# Changing an antibody against PurS, residue by residue

The binder covers a patch of helix, strand and loop on phosphoribosylformylglycinamidine synthase subunit PurS from Verrucomicrobiota. It is an antibody Fv, with a heavy chain (HC) and a light chain (LC). All structures and binding outcomes here come from computation, not experiment.

Target: MKAKVIVLPKQSVLDPQGVAVRDAIHHHGLPAVKAARVGKFIELELDGSQTEAQLHEVCRDLLSNPVIEDYKLVVEG

Starting design: VH: QVQLLESGAELARPGASVKLSCKASGYDFTQYFTQWVRQRPGQGLEWIGAIIAQDGVARYSQKFKGKATLTADTSSSTASMQLSSLASEDSAVYYCAREGRAFDYWGQGTSVTVSS VL: DIQMTQSPSSLSASLGGKVTITCKANQDVGNYVAWYQHKPGKGPRLLIYYAKNLHSGISSRFSGSGSGRDYSFSISNLEPEDAATYYCLQTKNEIYTFGGGTKLEIK

A model of the two together, with the target as the first chain:
């Protein structure tokens, strides 16, 4: 059983790493790319004893900073 | 200033349906389960079910399967509960709550009265 | 579903005293127990989460303990404002269960 967590900066928050990536893409030959956002992808191995409420708590309290980041949790079976 | 504001009191006849709402503010509604709890007159608290808007996942107490239907609307930050086939035993105060580490914020309660 | 047996169903105690309320589960709940205070006309109030952790802003007169199936909740130095009904809630699995409640009167 796996859980997948995607963590990205909120759209309202400056993402310097994303700006640097966009600029690199422009230099590589794609000047029309308007933006890039850089985040984390975290895969968890679960034994099935965890509830979704427990996993959401970990996502909010540990895996992301809810002031400046959003997360998406997907639990696969 | 986390706040849950519940809809107003409901008076209904047996067999009807009602829809209760719980509007969240002051936090990211999509990242928390919204819980539903009732208290019948002279009785204790009963857990009804829970829903999270991020993926629409809902859970129900066995007692309330077929009685309660939970929905969540991300655009309005509102959780809703529809109660169907109302009977006198459904007369109660209904609460919504946010689940952080526990049910840390609660609405003020909505009174539902079912009378013939 | 997990059953939570809360006792006593009611009790009466004096100002400045101490009371203890228990919840027993019919299976191991792994400390996923919270305690709530409920007064008429208001929404419930979280006191203790994860069996023993005091919620932010709650007086240290409230405490929780226990493990496995057996959990306790205590109020020390009782004040008039402690008159209320108290509930345990188990959240171990996807289906949650309240205890039957304990009505506390201050005499």
């Amino acid at each position: 059983m796996k859980a997948k967590v995607i963590v990205l900066p909120k759209q309202s928050v400056l993402d310097p790493q994303g700006v640097a990536v966009r600029d690199a893409i422009h230099h590589h030959g794609l000047p029309a790319v308007k933006a890039a956002r850089v985040g984390k992808f975290i895969e968890l191995e679960l034994d099935g004893s965890q509830t979704e409420a427990q996993l959401h708590e970990v996502c909010r309290d540990l895996l992301s900073n809810p002031v400046i980041e959003d997360y998406k949790l997907v639990v696969e079976g | 200033q986390v706040q849950l504001l519940e809809s107003g009191a409901e008076l209904a006849r047996p067999g009807a349906s009602v829809k209760l709402s719980c509007k969240a503010s002051g936090y990211d509604f999509t990242q928390y389960f919204t819980q539903w709890v009732r208290q019948r007159p002279g009785q204790g608290l009963e857990w009804i079910g829970a829903i999270i808007a991020q993926d629409g996942v809902a859970r129900y107490s066995q007692k309330f399967k077929g009685k309660a239907t939970l929905t969540a609307d991300t655009s309005s930050s509102t959780a809703s509960m529809q109660l169907s086939s109302l009977a006198s035993e459904d007369s109660a105060v209904y609460y919504c709550a946010r689940e952080g580490r526990a049910f840390d914020y609660w609405g003020q309660g909505t009174s539902v009265t079912v009378s013939s | 579903d997990i059953q939570m047996t809360q006792s006593p169903s009611s009790l009466s105690a004096s100002l400045g005293g101490k009371v203890t309320i228990t919840c027993k589960a019919n299976q191991d709940v792994g400390n996923y127990v919270a305690w709530y205070q409920h007064k008429p006309g208001k929404g419930p109030r979280l006191l203790i989460y994860y069996a023993k952790n005091l919620h932010s802003g709650i007086s240290s007169r409230f405490s929780g303990s226990g493990s496995g199936r057996d959990y306790s909740f205590s109020i020390s130095n009782l004040e008039p404002e402690d008159a209320a009904t108290y509930y345990c809630l188990q959240t171990k699995n996807e289906i949650y269960t309240f205890g039957g409640g304990t009505k506390l009167e201050i005499k």

Numbering runs sequentially along each chain. Binder residues carry HC or LC, and all others belong to the target. The helix presents E52, A53, Q54, H56, E57, R60 and D61, flanked by T51 in a loop and by Y71, K72 and L73 in a strand. Each variant is compared with the reference, the best design so far.

## LC N93L/Y96F

What happens when LC N93L/Y96F makes CDR-L3 less polar? Predicted affinity falls. LC N93 only grazes T51 and LC Y96 only grazes A53, yet the variant has no reliable pose. Their polar groups may help shape the loop.

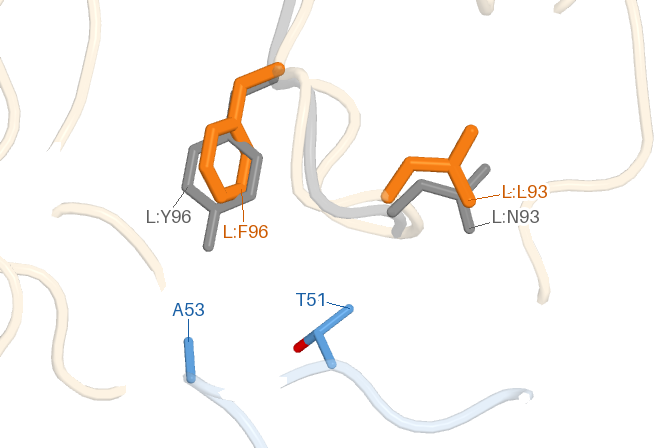
LC N93L/Y96F near target T51 and A53, with old side chains gray, new ones orange and target residues blue. Each close-up shows one of several predicted models, with close polar atoms joined by dashes; the discussion ignores those that don't recur across predictions.

## HC D28Y/F33L

How does CDR-H1 take HC D28Y/F33L? The variant is predicted to bind more weakly. HC D28 sits near the like-charged D70, while HC F33 rests against E52, A53 and H56. No pose is modelled with confidence, and losing the broad ring may cost more than removing the charge saves.

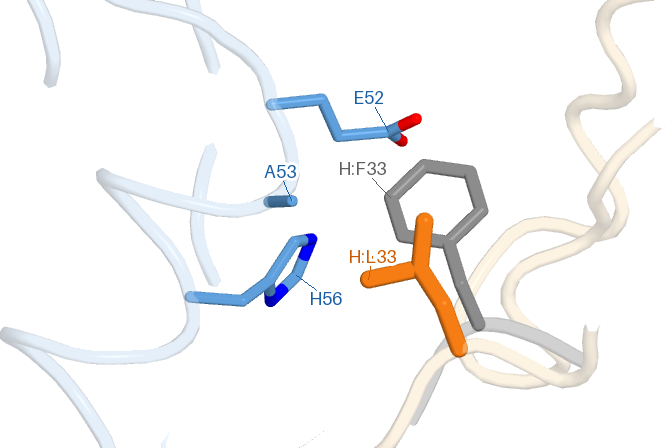
HC F33L beside target E52, A53 and H56.

## HC A58P/R59K

What does HC A58P/R59K do in CDR-H2? Predicted affinity rises sharply, and this variant becomes the reference. HC R59 forms a salt bridge with E52; lysine keeps it and also packs against that glutamate. HC 58 makes no lasting target contact as alanine or proline. A closer fit by lysine or a loop stiffened by proline could each explain the gain.

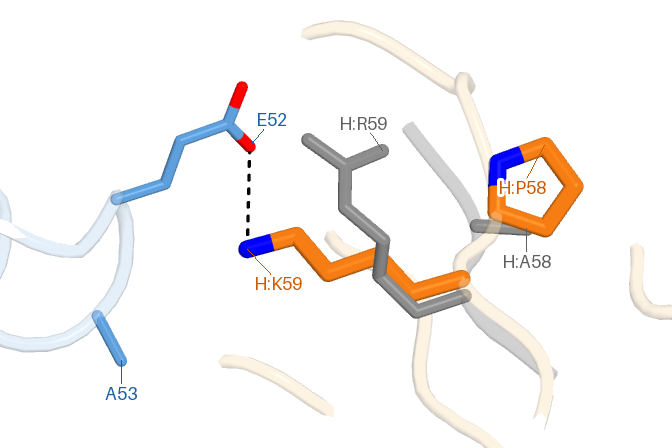
HC A58P/R59K with target E52 and A53.

## HC D55A/LC K92S

What follows when HC D55A/LC K92S removes a charge each from CDR-H2 and CDR-L3? Predicted affinity is far lower. HC D55 lies near E52, an apparent repulsion, and LC K92 just brushes T51 and Q54. These contacts do not explain the loss, and the variant has no dependable pose.

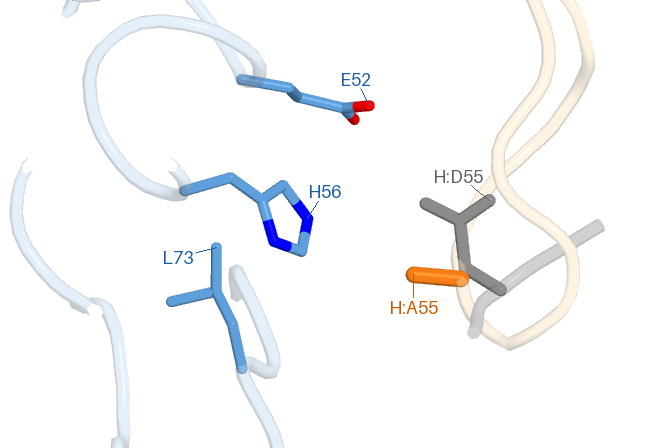
HC D55A, laid onto the earlier pose, with target E52, H56 and L73.

## HC D55L/LC E94I

How do two hydrophobic side chains, HC D55L/LC E94I, fare in those loops? The modelled interface deteriorates severely, leaving the pose uncertain. Besides the charge at HC 55, the variant gives up LC E94, which lies against T51 and hydrogen-bonds to the backbone of E52. An isoleucine side chain cannot make that bond, a plausible part of the loss.

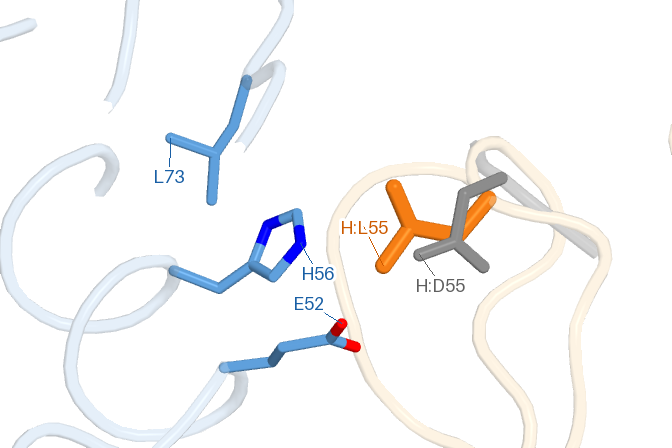
HC D55L, laid onto the earlier pose, with target E52, H56 and L73.

## HC Q31T/LC I95V

What comes of shortening side chains in CDR-H1 and CDR-L3 with HC Q31T/LC I95V? The variant is predicted to bind more tightly and becomes the reference. Like glutamine, HC T31 packs against R60 and Y71 and bonds to both through its own backbone, so a long side chain seems unnecessary. LC 95 has no stable contact before or after, and HC G100 loses a backbone hydrogen bond to R60. The contacts leave this gain unexplained.

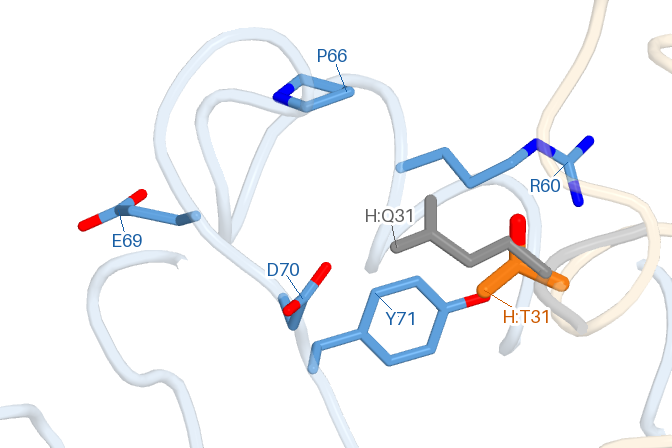
HC Q31T among target R60, P66, E69, D70 and Y71.

## HC F33I/LC N93Y

What if HC F33I/LC N93Y takes a ring from CDR-H1 and adds one to CDR-L3? The variant underperforms heavily in silico, with no convincing pose. HC F33 covers E52 and A53 in the reference, and isoleucine, like leucine, may be a poor substitute for its flat face. Tyrosine could also crowd the place where LC N93 skims T51.

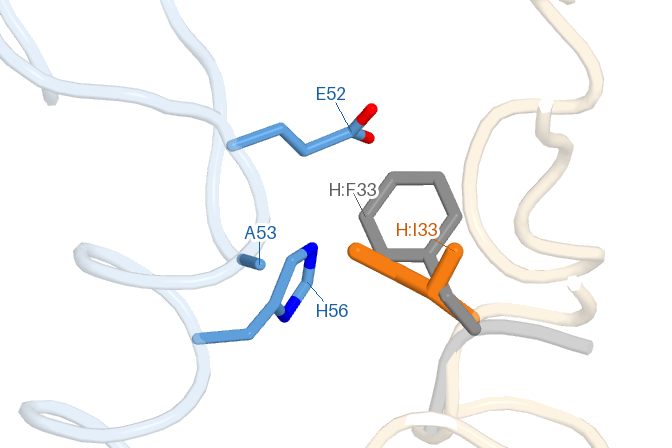
HC F33I beside target E52, A53 and H56.

## HC D55Q/LC Y32F

What is the effect of HC D55Q/LC Y32F, in CDR-H2 and CDR-L1? Predicted affinity drops steeply. HC Q55 replaces the like-charge pairing with E52 with a hydrogen bond to the L73 backbone, and LC F32 packs against Q54 as tyrosine does. Nothing here accounts for the drop, so the aspartate or the tyrosine hydroxyl may have an unseen role.

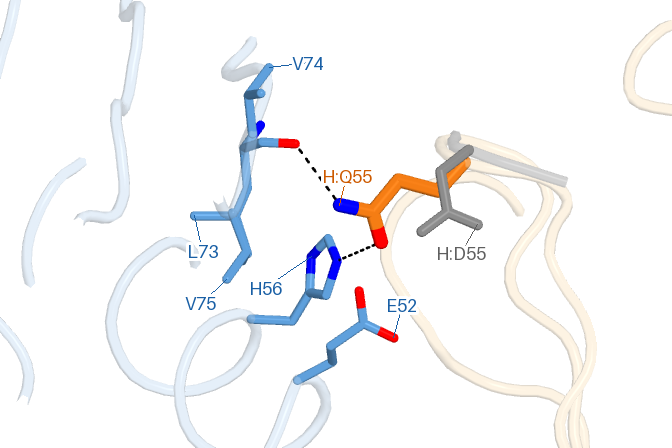
HC D55Q with target E52, H56, L73, V74 and V75.

## HC D28L/Q54F

How do CDR-H1 and CDR-H2 respond to HC D28L/Q54F? The variant is predicted to bind much more weakly, and its placement is unreliable. HC D28L removes the charge near D70. HC Q54 hydrogen-bonds to the backbone of Y71 and L73, packs against K72 and bonds to it through its own backbone. An amide suits an exposed strand edge, where phenylalanine would probably leave backbone groups unpaired.

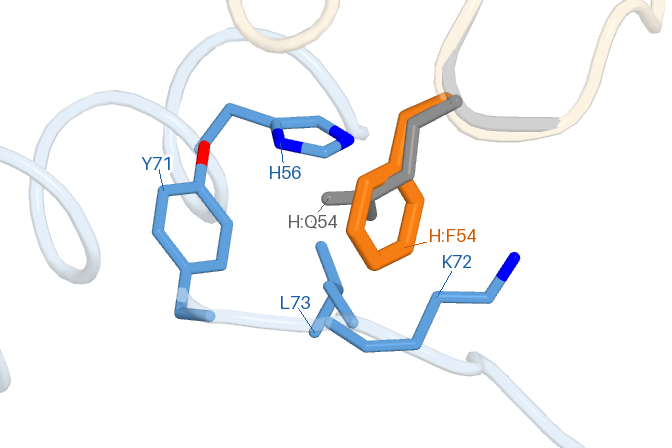
HC Q54F, laid onto the earlier pose, with target H56, Y71, K72 and L73.

## HC T31R/D55Q

What if HC T31R/D55Q makes those same loops more positive? Predicted affinity is much lower, and no trustworthy pose emerges. HC T31 fits against R60 and Y71, where arginine would bring bulk and a charge likely to repel R60. The loss of HC D55, near E52, may also contribute.

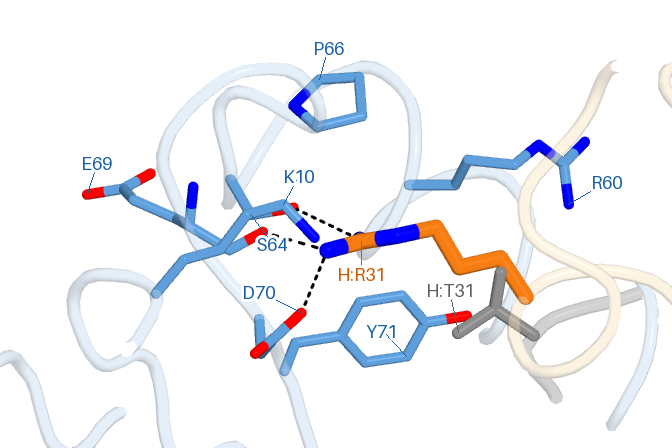
HC T31R among target K10, R60, S64, P66, E69, D70 and Y71.

## HC R101K/LC T91I

What does HC R101K/LC T91I bring to the two CDR3 loops? The modelled interface deteriorates greatly. HC R101 forms salt bridges with both E57 and D61, whereas lysine packs against and pairs with E57 alone. LC 91 still grazes T51 but no longer Q54.

Elsewhere, HC Y32 gains a hydrogen bond to R60, LC Y50 gains one to E57, and HC E99 packs against A53. HC T31 loses its bond to Y71, and HC K59 its packing on E52. Arginine's broad charged group may span this acidic stretch better.

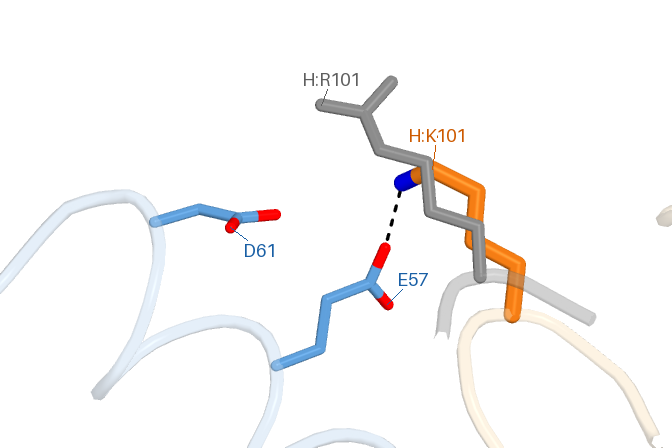
HC R101K facing target E57 and D61.

## HC G100D/LC Y50H

Where does HC G100D/LC Y50H, in CDR-H3 and CDR-L2, take the design? It outperforms the reference in silico and replaces it. HC G100 scarcely reaches E57 and R60, while aspartate forms a salt bridge with R60, despite lying near the acidic E57 and D61. LC 50 makes no persistent contact in either form.

HC R101 trades its salt bridge with E57 for a hydrogen bond from its backbone, and HC E99 now lies near E57. HC D28 is no longer close to D70, and HC T31 loses its bond to Y71. The new salt bridge is a likely source of the gain, though neither change is tested alone.

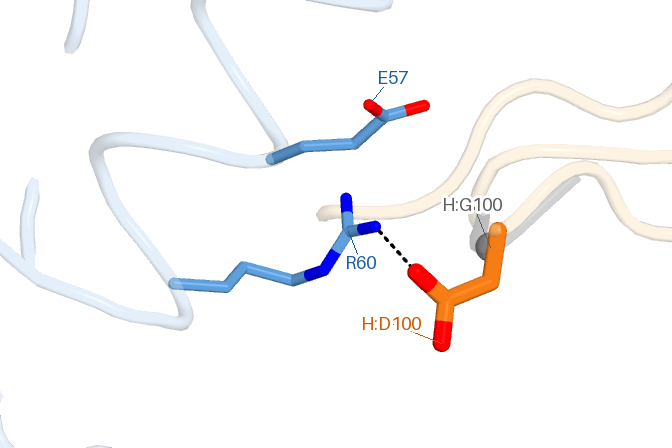
HC G100D beside target E57 and R60.

## HC Y32V/LC Y32L

What happens when HC Y32V/LC Y32L makes both CDR1 tyrosines aliphatic? Predicted affinity falls a long way. HC V32 still packs against R60, but LC L32 hardly reaches Q54, on which the tyrosine rests. The smaller side chains probably cover less of the helix.

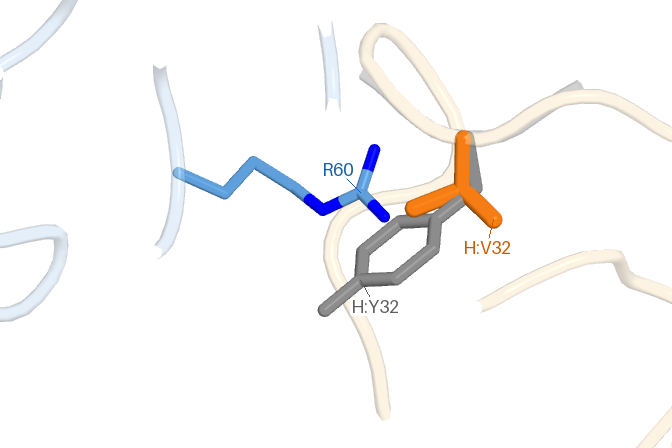
HC Y32V next to target R60.

## HC Q54I/LC T91H

How does HC Q54I/LC T91H play out in CDR-H2 and CDR-L3? The variant is predicted to bind far more weakly. HC I54 packs against Y71 but loses all of glutamine's hydrogen bonds to the strand, and LC H91 loses threonine's light touch on T51 and Q54. New hydrogen bonds from HC Y32 to R60 and from LC Y32 to Q54 apparently cannot compensate. As with phenylalanine, the result suggests that the strand needs a polar partner.

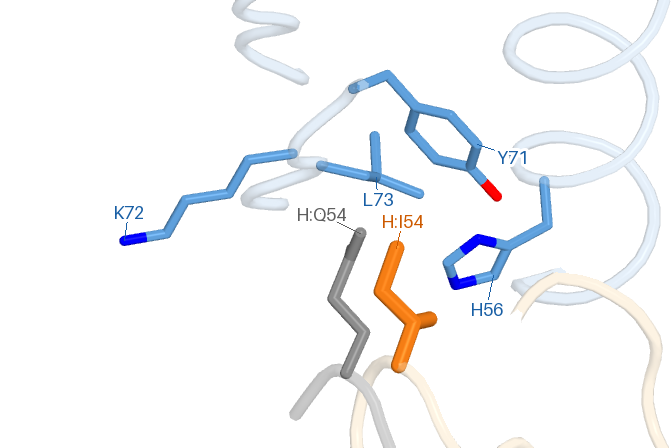
HC Q54I with target H56, Y71, K72 and L73.

## HC Y32P/LC N93P

What do prolines in CDR-H1 and CDR-L3, HC Y32P/LC N93P, do? The variant underperforms by a wide margin in silico and lacks a credible pose. HC Y32 no longer offers a ring to R60, and LC N93, at the fringe by T51, is also replaced. Proline restricts the backbone and removes its hydrogen-bond donor, so either loop may be distorted.

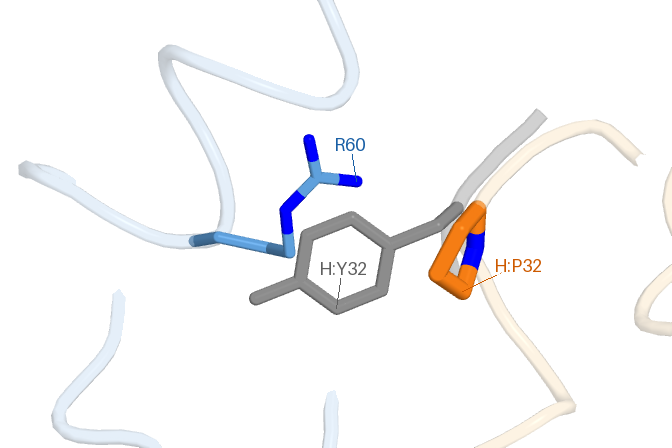
HC Y32P next to target R60.

## HC T31R/K59R

And what of arginines in CDR-H1 and CDR-H2, HC T31R/K59R? Predicted affinity is far lower, with the pose in doubt. HC T31 bonds to R60 through its backbone and packs against Y71, while HC K59 packs and pairs with E52. Both variants carrying HC R31 fare poorly, consistent with crowding or repulsion near R60, so the cost of restoring HC R59 cannot be separated out.

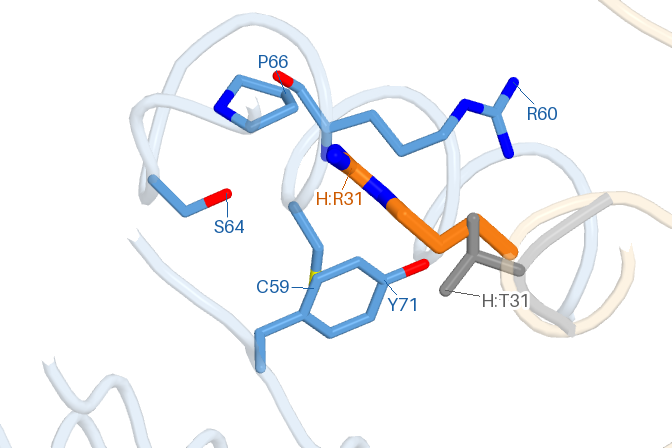
HC T31R, laid onto the earlier pose, with target C59, R60, S64, P66 and Y71.

## What this target wants

The best design carries HC Q31T/A58P/R59K/G100D and LC Y50H/I95V. It is predicted to bind far more tightly than the start, with a confidently modelled interface.

Final design: VH: QVQLLESGAELARPGASVKLSCKASGYDFTTYFTQWVRQRPGQGLEWIGAIIAQDGVPKYSQKFKGKATLTADTSSSTASMQLSSLASEDSAVYYCAREDRAFDYWGQGTSVTVSS VL: DIQMTQSPSSLSASLGGKVTITCKANQDVGNYVAWYQHKPGKGPRLLIYHAKNLHSGISSRFSGSGSGRDYSFSISNLEPEDAATYYCLQTKNEVYTFGGGTKLEIK

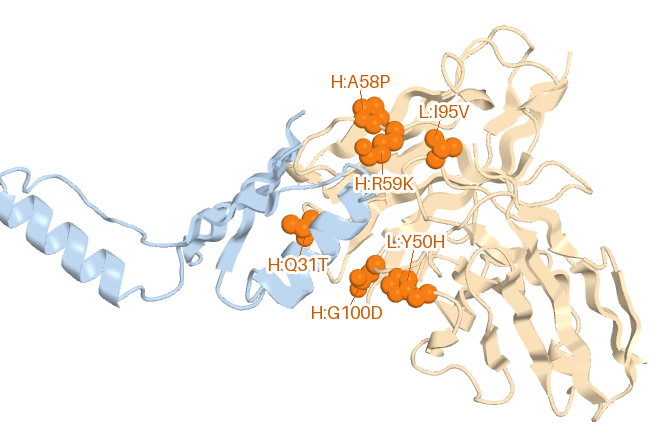
The final complex, with the target pale blue, the binder pale orange and side chains that differ from the start as orange spheres.

Since changes come in pairs, preferences at single positions are inferences. Along the helix, the predictions favor lysine at HC 59 for E52, aspartate at HC 100 for R60, and arginine at HC 101 by E57. They also favor aromatic cover: HC F33 on E52 and A53, HC Y32 on R60, and LC Y32 on Q54. HC I52, never varied, packs against H56.

Exposed target backbone appears to want polar partners, with HC Q54 on the Y71–L73 strand and LC E94 at E52. Compact threonine suits HC 31, beside R60 and Y71.

The predictions argue against arginine at HC 31, hydrophobic replacements for those polar partners, and loss of the aromatic rings. They also counsel caution with contacts that look unfavorable or marginal: every variant that replaces HC D55 or LC N93 has lower predicted affinity.